# Designing a minibinder against a Flavobacterium protein-tyrosine-phosphatase

The target is a protein-tyrosine-phosphatase from Flavobacterium.

Target sequence: MWFFTKQKPILSRLIPEGYVDIHSHLLPGIDDGCASWEETQMRCAELKALGIHHFTATPHIMAGVWHNNRATIEPLAQSFSDHIALESSSLHWAAEYMLDAEFTQKLQEGPLCTLKENLVLVEMSYQQPPLALYDWLFELQVEGYRPVLAHPERYNFYHGKMEEYRRLKKAGCLFQLNLPALTGYYGWPVLKTAALLLNEGLYDYSGTDVHHEKHVQALSQPLAVKNEKAVVELLQKNVDFYTK

Starting binder: MKISIEELFENLPHEAQIATFSLLDDNGYDDFDELEFTVDELRELLPALRENYPDVDFDDMEEFLNQQ

Predicted structure:
Amino acid sequence: MWFFTKQKPILSRLIPEGYVDIHSHLLPGIDDGCASWEETQMRCAELKALGIHHFTATPHIMAGVWHNNRATIEPLAQSFSDHIALESSSLHWAAEYMLDAEFTQKLQEGPLCTLKENLVLVEMSYQQPPLALYDWLFELQVEGYRPVLAHPERYNFYHGKMEEYRRLKKAGCLFQLNLPALTGYYGWPVLKTAALLLNEGLYDYSGTDVHHEKHVQALSQPLAVKNEKAVVELLQKNVDFYTK
Amino acid sequence: MKISIEELFENLPHEAQIATFSLLDDNGYDDFDELEFTVDELRELLPALRENYPDVDFDDMEEFLNQQ
């Protein structure tokens, strides 16, 4: 057996100027991300050292666990510059909505905390897709929003089922890749799935989903997928996200 | 006889799993769910892994293969 290998670039070295991270947990004390402004400052400095200067804080909103809304998120996000020197960096904020039973009530009450325009970042439980998944995706779009499904590669109940991912895309979902998946941080089954989704061109955006230092460290590892061109093209989709 | 990728990876530390995945992916192995190797084939793979990932520990892989 003959094996040829290609030396892989460090993932963070592929991050383009103007890249906007659309998925992070940097706001302190609001979810399972940063616990304090000191942690927020450390994570931001670490991300800046990797070439990420534009952040979107997307704290969890999840029934029975994190009861966040605009009133809890916006004031905390607005105080960010009192604690973190932005200089040429920027902070935007939104939310990461769990598709759960309380989601439909939040949709009725509106307006949702969007990434920009009508884009809403959503996630599912890792145990199973909600029974009403496609009903909720439809209702979200009827209300004028567009779902951005976070980290589709991380749902093990879809692994080996590419037709389910194509069905989500056909139903109107945009896909956001978690960058640590590309270096194997979440393990080889997630890495394999990320590679398959990337090669089929199903991703629309990327983000870090940073909660702690190890997520940032994962970005400093060698790329573990062969399709560097597709990674570079995908990263470009996040460039100037808020100014285009 | 033949060893599945799942069985091999169950006996490897995380970094060795990722390095092995990356090498196989580079060499056109795309169907990991059905991928199987003989012990001899994996023994041929081991030197390539050590050469291309000198900072990754493959001693657990060698030990696993020696016990087959």

Every structure and outcome described here is a computed prediction, and none has been measured in a laboratory.

## Binder helix 2 and the surface it faces

How does N27D/E44R rate as a change to the binding of the starting design, which is the first template?

Result: Harmful, the prediction suggests. Binder N27, in helix 2, rests against target F3 and F4 and hydrogen-bonds to the F4 backbone, whereas D27 only grazes target F4 and T5. In helix 3, binder E44 hydrogen-bonds to the backbone of target M1, but R44 finds no lasting partner. Both substitutions loosen the hold on the target's N-terminal loop, and their effects cannot be separated here.

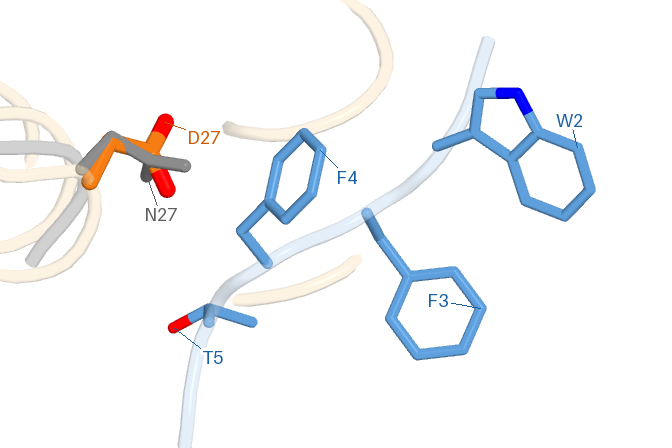
N27D beside target F3, F4 and T5, with the old side chain in gray, the new one in orange and target residues in blue. Throughout, dashed lines are the polar contacts of just the one model drawn; some don't hold up in repeat predictions, and the text doesn't count them.

Is the S22E/D26E variant a stronger binder than the template?

Result: No, it is predicted to be weaker. Binder S22 hydrogen-bonds to target K8 and sits against target A224, while binder D26 hydrogen-bonds to target T5 and forms a salt bridge with K8. Both new glutamates pair with K8, giving up those contacts with A224 and T5. Binder D25 also trades its hydrogen bond to the backbone of target K226 for a salt bridge. The added charge pairs apparently do not make up for the fit of the shorter side chains.

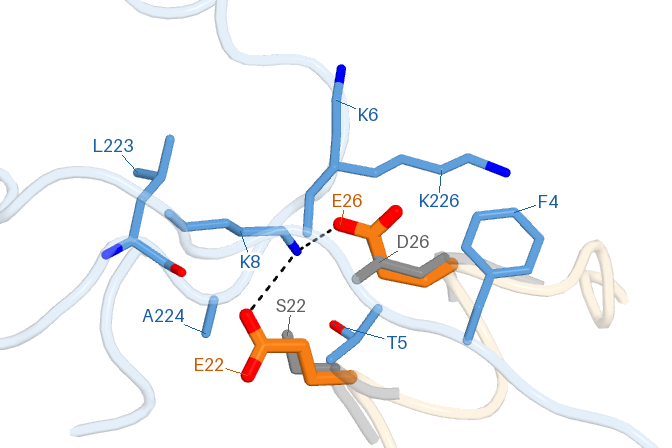
S22E and D26E with target T5, K8, A224 and K226.

For binding to the target, is the F21K/L24I variant an upgrade or a downgrade?

Result: A large predicted downgrade. In the template, binder F21 lies against L191 and K192 on a target helix, and binder L24 only brushes target F3. The variant cannot be placed reliably on the target, so there are no new contacts to read. Putting a positive charge beside a leucine and another lysine is a plausible cause, though L24I may contribute.

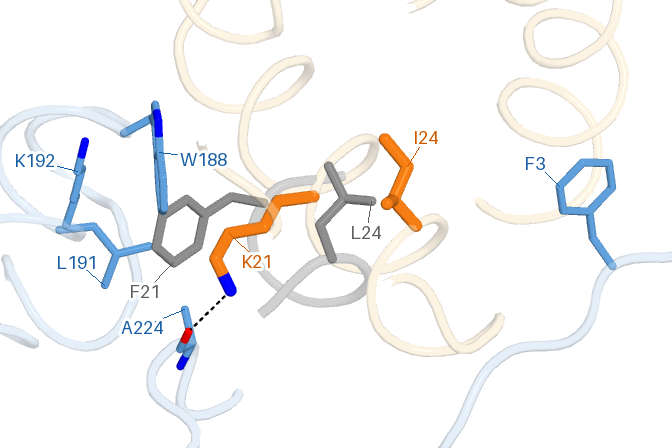
F21K and L24I with target F3, W188, L191 and K192.

Should the N27R variant bind the target worse than the template?

Result: Yes, it is expected to bind worse. Arginine keeps neither the asparagine's packing against target F3 and F4 nor its backbone hydrogen bond, and makes no stable contact in their place. The loss spreads to helix 3, where binder E41 and E44 lose their contacts with target M1, and binder L45 its packing with target F3. This suggests that N27 helps position the loop for other binder residues.

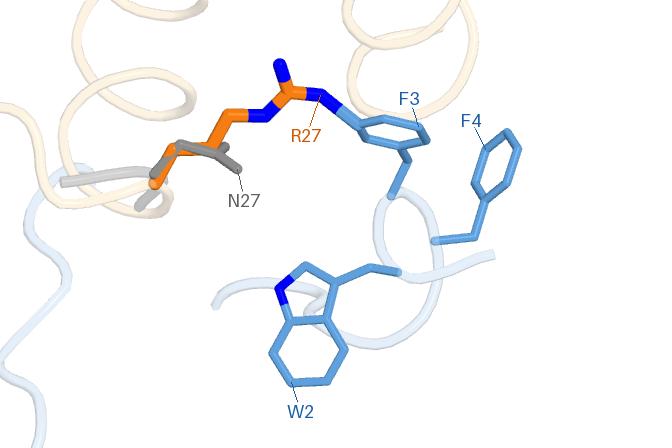
N27R with target W2, F3 and F4.

How does D25E rate as a change to binding?

Result: Beneficial, according to the prediction, and the variant becomes the template. Either acid at this helix 2 position lies against target K226 and hydrogen-bonds to its backbone, so the contacts do not explain the gain. Glutamate's extra methylene may let it make the same bond with less strain.

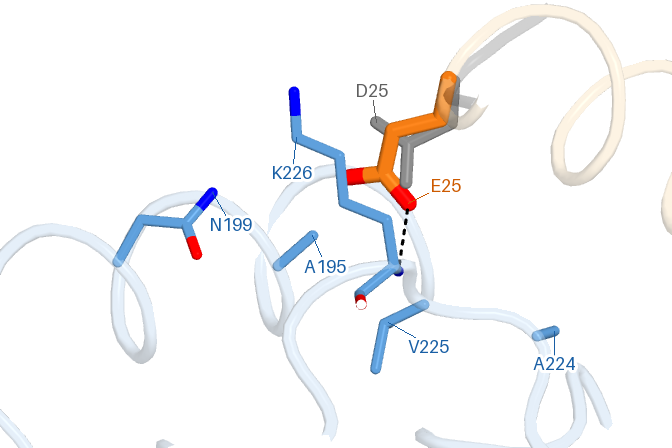
D25E with target A224, V225 and K226.

Does the E15D/L23F variant bind more strongly than the template?

Result: Yes, it is predicted to be stronger, and both substitutions join D25E in the template. Binder position 15 has no persistent target contact with either acid. At position 23, the template's leucine only skims target F3 and F4, while phenylalanine settles against F3. Binder D26 gains contact with target K6 and binder N52 a hydrogen bond to target T5, although binder F32 leaves target K192. Packing between aromatic rings is a reasonable explanation, but neither substitution is tested alone.

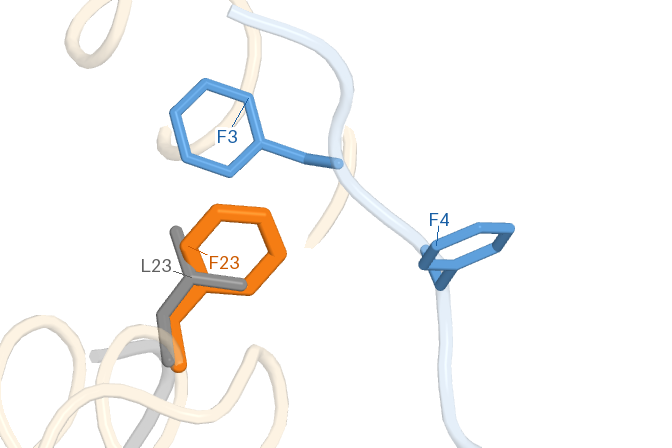
L23F with target F3 and F4.

## Around target F3 and F4

Is L45N an upgrade or a downgrade for binding?

Result: A downgrade in the prediction, and a large one. Binder L45, in helix 3, lies against target F3, and N45 still reaches that ring. However, binder A48 loses its packing with F3, binder E44 its hydrogen bond to target M1, and binder D26 its packing with target K8. A polar amide is probably a poor substitute for leucine in the nonpolar surface around F3.

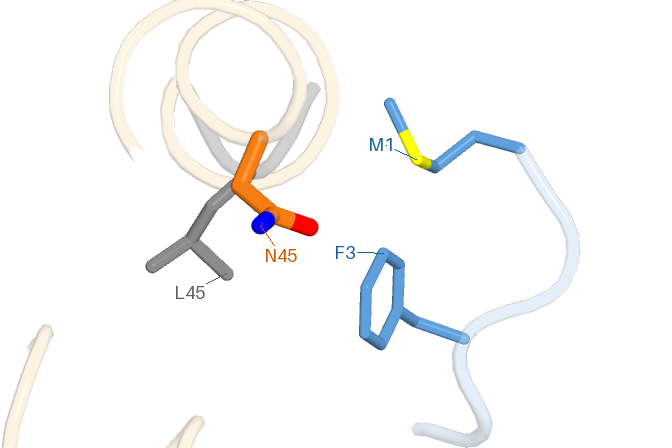
L45N with target M1 and F3.

Would the N27M variant be expected to bind worse than the template?

Result: Yes, its computed binding is worse. Binder N27 touches target F3 and hydrogen-bonds to the backbone of target F4, whereas M27 lies against target W2. Binder F23, L45 and A48 also pick up W2, while F23 leaves F3 and binder D26 loses its packing with target K6 and K8. The loop seems to rearrange without the amide's hydrogen bond, and the new hydrophobic contacts do not appear to compensate.

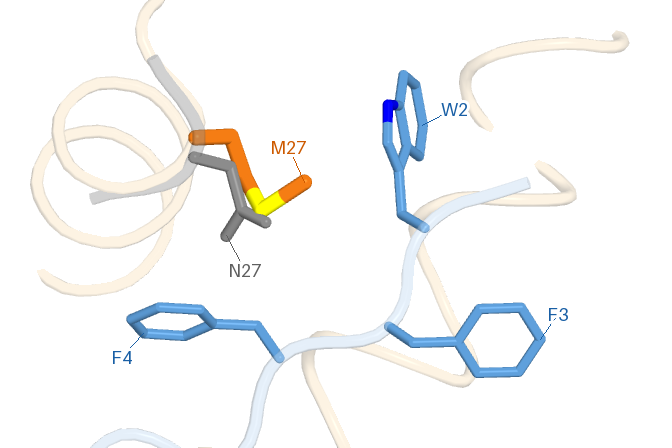
N27M with target W2, F3 and F4.

How does N27W rate as a change to binding?

Result: Very harmful, by prediction. Tryptophan keeps contact with target F3 but lacks the hydrogen bond to the target F4 backbone. Binder L45 comes away from F3 and binder E44 loses its bond to target M1, although binder S22 gains one to target K8. The bulky ring may crowd the loop away from helix 3.

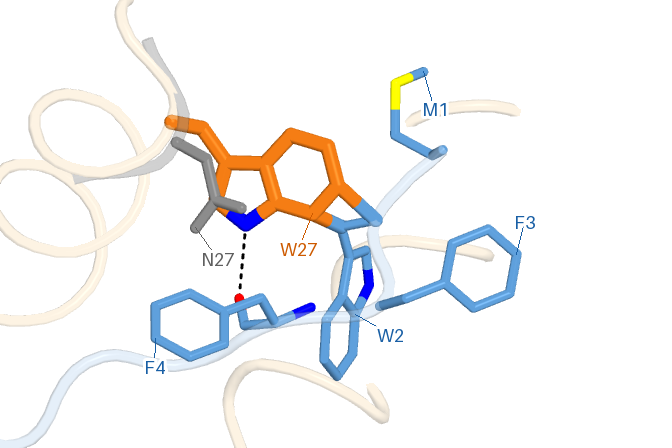
N27W with target M1, W2, F3 and F4.

Is the N27V/E44H variant a stronger binder than the template?

Result: No, it is predicted to be far weaker. Binder V27 makes only glancing contact with target W2, F3 and T5, and binder H44 has no stable partner. The hydrogen bonds from these positions to the backbone of target F4 and M1 are gone, as is the packing of binder E41 against M1. Valine's side chain cannot hydrogen-bond, but how much of the loss belongs to each substitution is unknown.

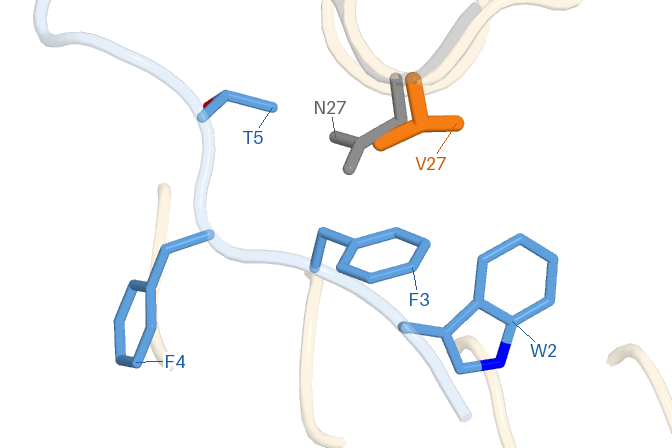
N27V with target W2, F3, F4 and T5.

## Target W188 and the N-terminal loop

For binding to the target, is F9M an upgrade or a downgrade?

Result: A predicted upgrade, so F9M is carried into the template. Binder position 9, in helix 1, rests on target W188 before and after. With methionine there, binder F21 also reaches W188 and binder F32 regains target K192, while binder I5 loses contact with W188. A slimmer, more flexible side chain may let its neighbours fit better around this target helix.

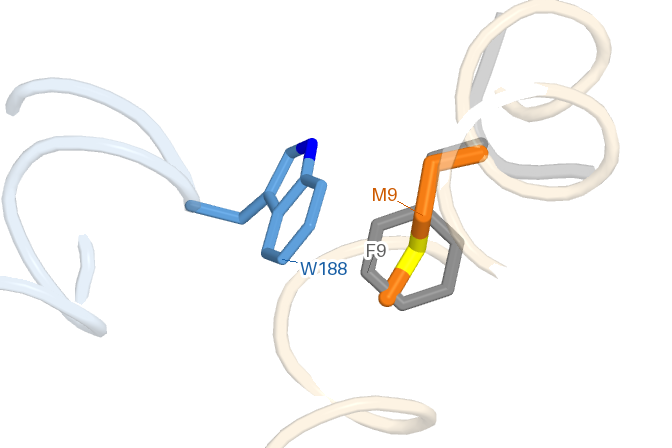
F9M with target W188.

Should the F23P/E41S variant bind worse than the template?

Result: Yes, it is expected to bind far worse. The template has binder F23 against target F3 and binder E41 against target M1, but the variant yields no trustworthy arrangement of the complex. Proline lacks a backbone amide hydrogen and could distort helix 2, while serine may be too short to reach M1. Either or both could be responsible.

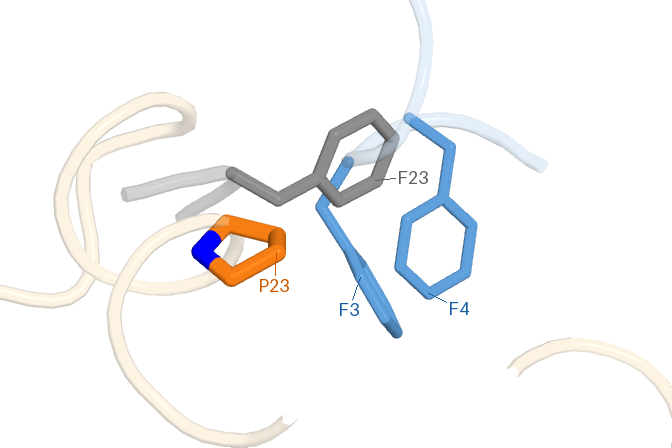
F23P with target F3 and F4.

How does F21I rate as a change to binding?

Result: Strongly harmful in the prediction. Binder F21 spans target W188, L191 and K192, whereas I21 reaches only W188. Other helix 2 contacts shift too: binder H14 moves its hydrogen bond from the backbone of target G184 to that of Y185, binder I18 leaves target G187, and binder S22 loses its bond to the backbone of target A224. Isoleucine is also hydrophobic, so the site seems to need the ring's reach and flat shape as well.

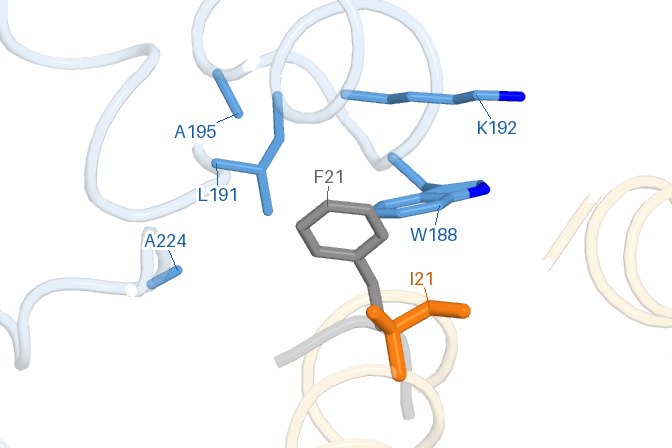
F21I with target W188, L191 and K192.

Does the E41K variant bind more strongly than the template?

Result: No, its modelled binding is much weaker. Binder E41, in helix 3, lies against target M1, which K41 hardly reaches, and binder D26 loses its packing with target K8. These small changes do not fully explain so large a drop. The charge reversal may be unfavorable near the target's amino terminus and the lysines of that loop.

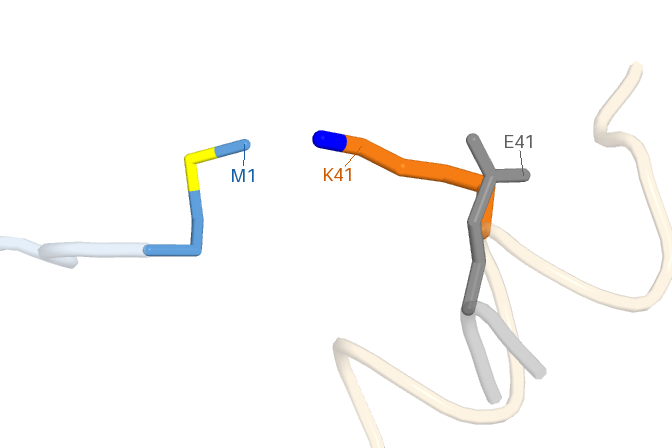
E41K with target M1.

Is F23Y an upgrade or a downgrade for binding?

Result: A downgrade, as computed. Binder F23 sits against target F3, but Y23 only grazes F3 and F4. Binder D26 loses its packing with target K6 and K8, although binder S22 gains a hydrogen bond to K8, and binder I5 replaces F21 as a contact of target W188. Tyrosine adds only a hydroxyl, whose bulk or polarity may keep the ring from seating against F3.

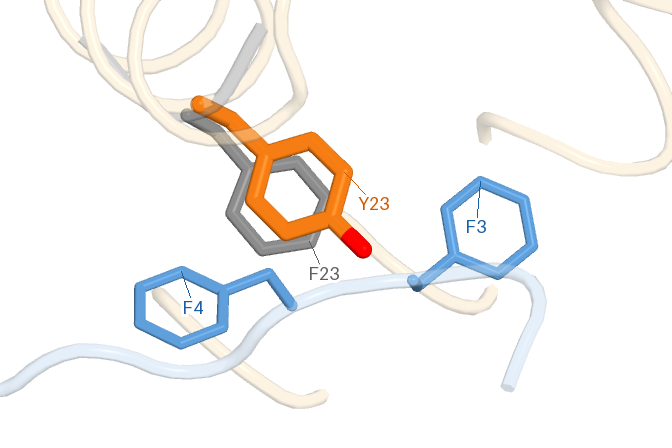
F23Y with target F3 and F4.

## The whole interface

Which design comes out best?

It is the template carrying F9M/E15D/L23F/D25E. It is predicted to bind far better than the starting design, and its interface is modelled with confidence.

Final binder: MKISIEELMENLPHDAQIATFSFLEDNGYDDFDELEFTVDELRELLPALRENYPDVDFDDMEEFLNQQ

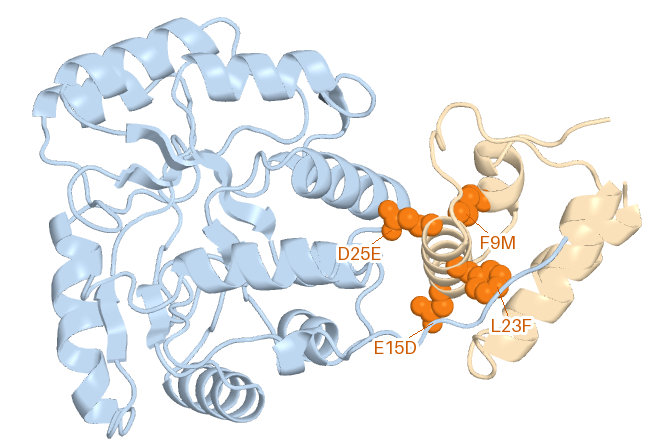
The whole final complex, with the target in pale blue, the binder in pale orange and the side chains of F9M/E15D/L23F/D25E as orange spheres.

What does this target want from a binder?

At the target helix bearing W188, L191 and K192, the predictions favor a fitted hydrophobic surface built from binder M9, I18, F21 and F32. Flexible methionine is preferred to phenylalanine at position 9, while position 21 does far better with phenylalanine than with isoleucine. Binder H14 bonds to the backbone of target G184 and binder D33 pairs with target K192, though neither position is varied.

At the target's N-terminal loop, the predictions favor nonpolar packing around F3, from binder F23, L45 and A48, together with hydrogen bonds to the loop's backbone. Binder N27 supplies the bond to target F4, which no replacement tried reproduces. Binder E41 and E44 hold target M1, although E44 is never changed alone.

Near the target's lysines, the predictions favor acids of the appropriate length: binder E25 at target K226, and the shorter binder D26 at target K8, with a small serine kept at binder position 22.

The changes they disfavor in the binder are charged or hydrophobic replacements for N27, a polar amide at 45, a positive charge at 41 and a hydroxyl on the ring at 23. Lysine at 21 and proline at 23 also look risky, though each is seen only alongside another substitution. In these predictions, extra salt bridges or hydrophobic contacts do not pay when they come at the cost of hydrogen bonds to the target's backbone.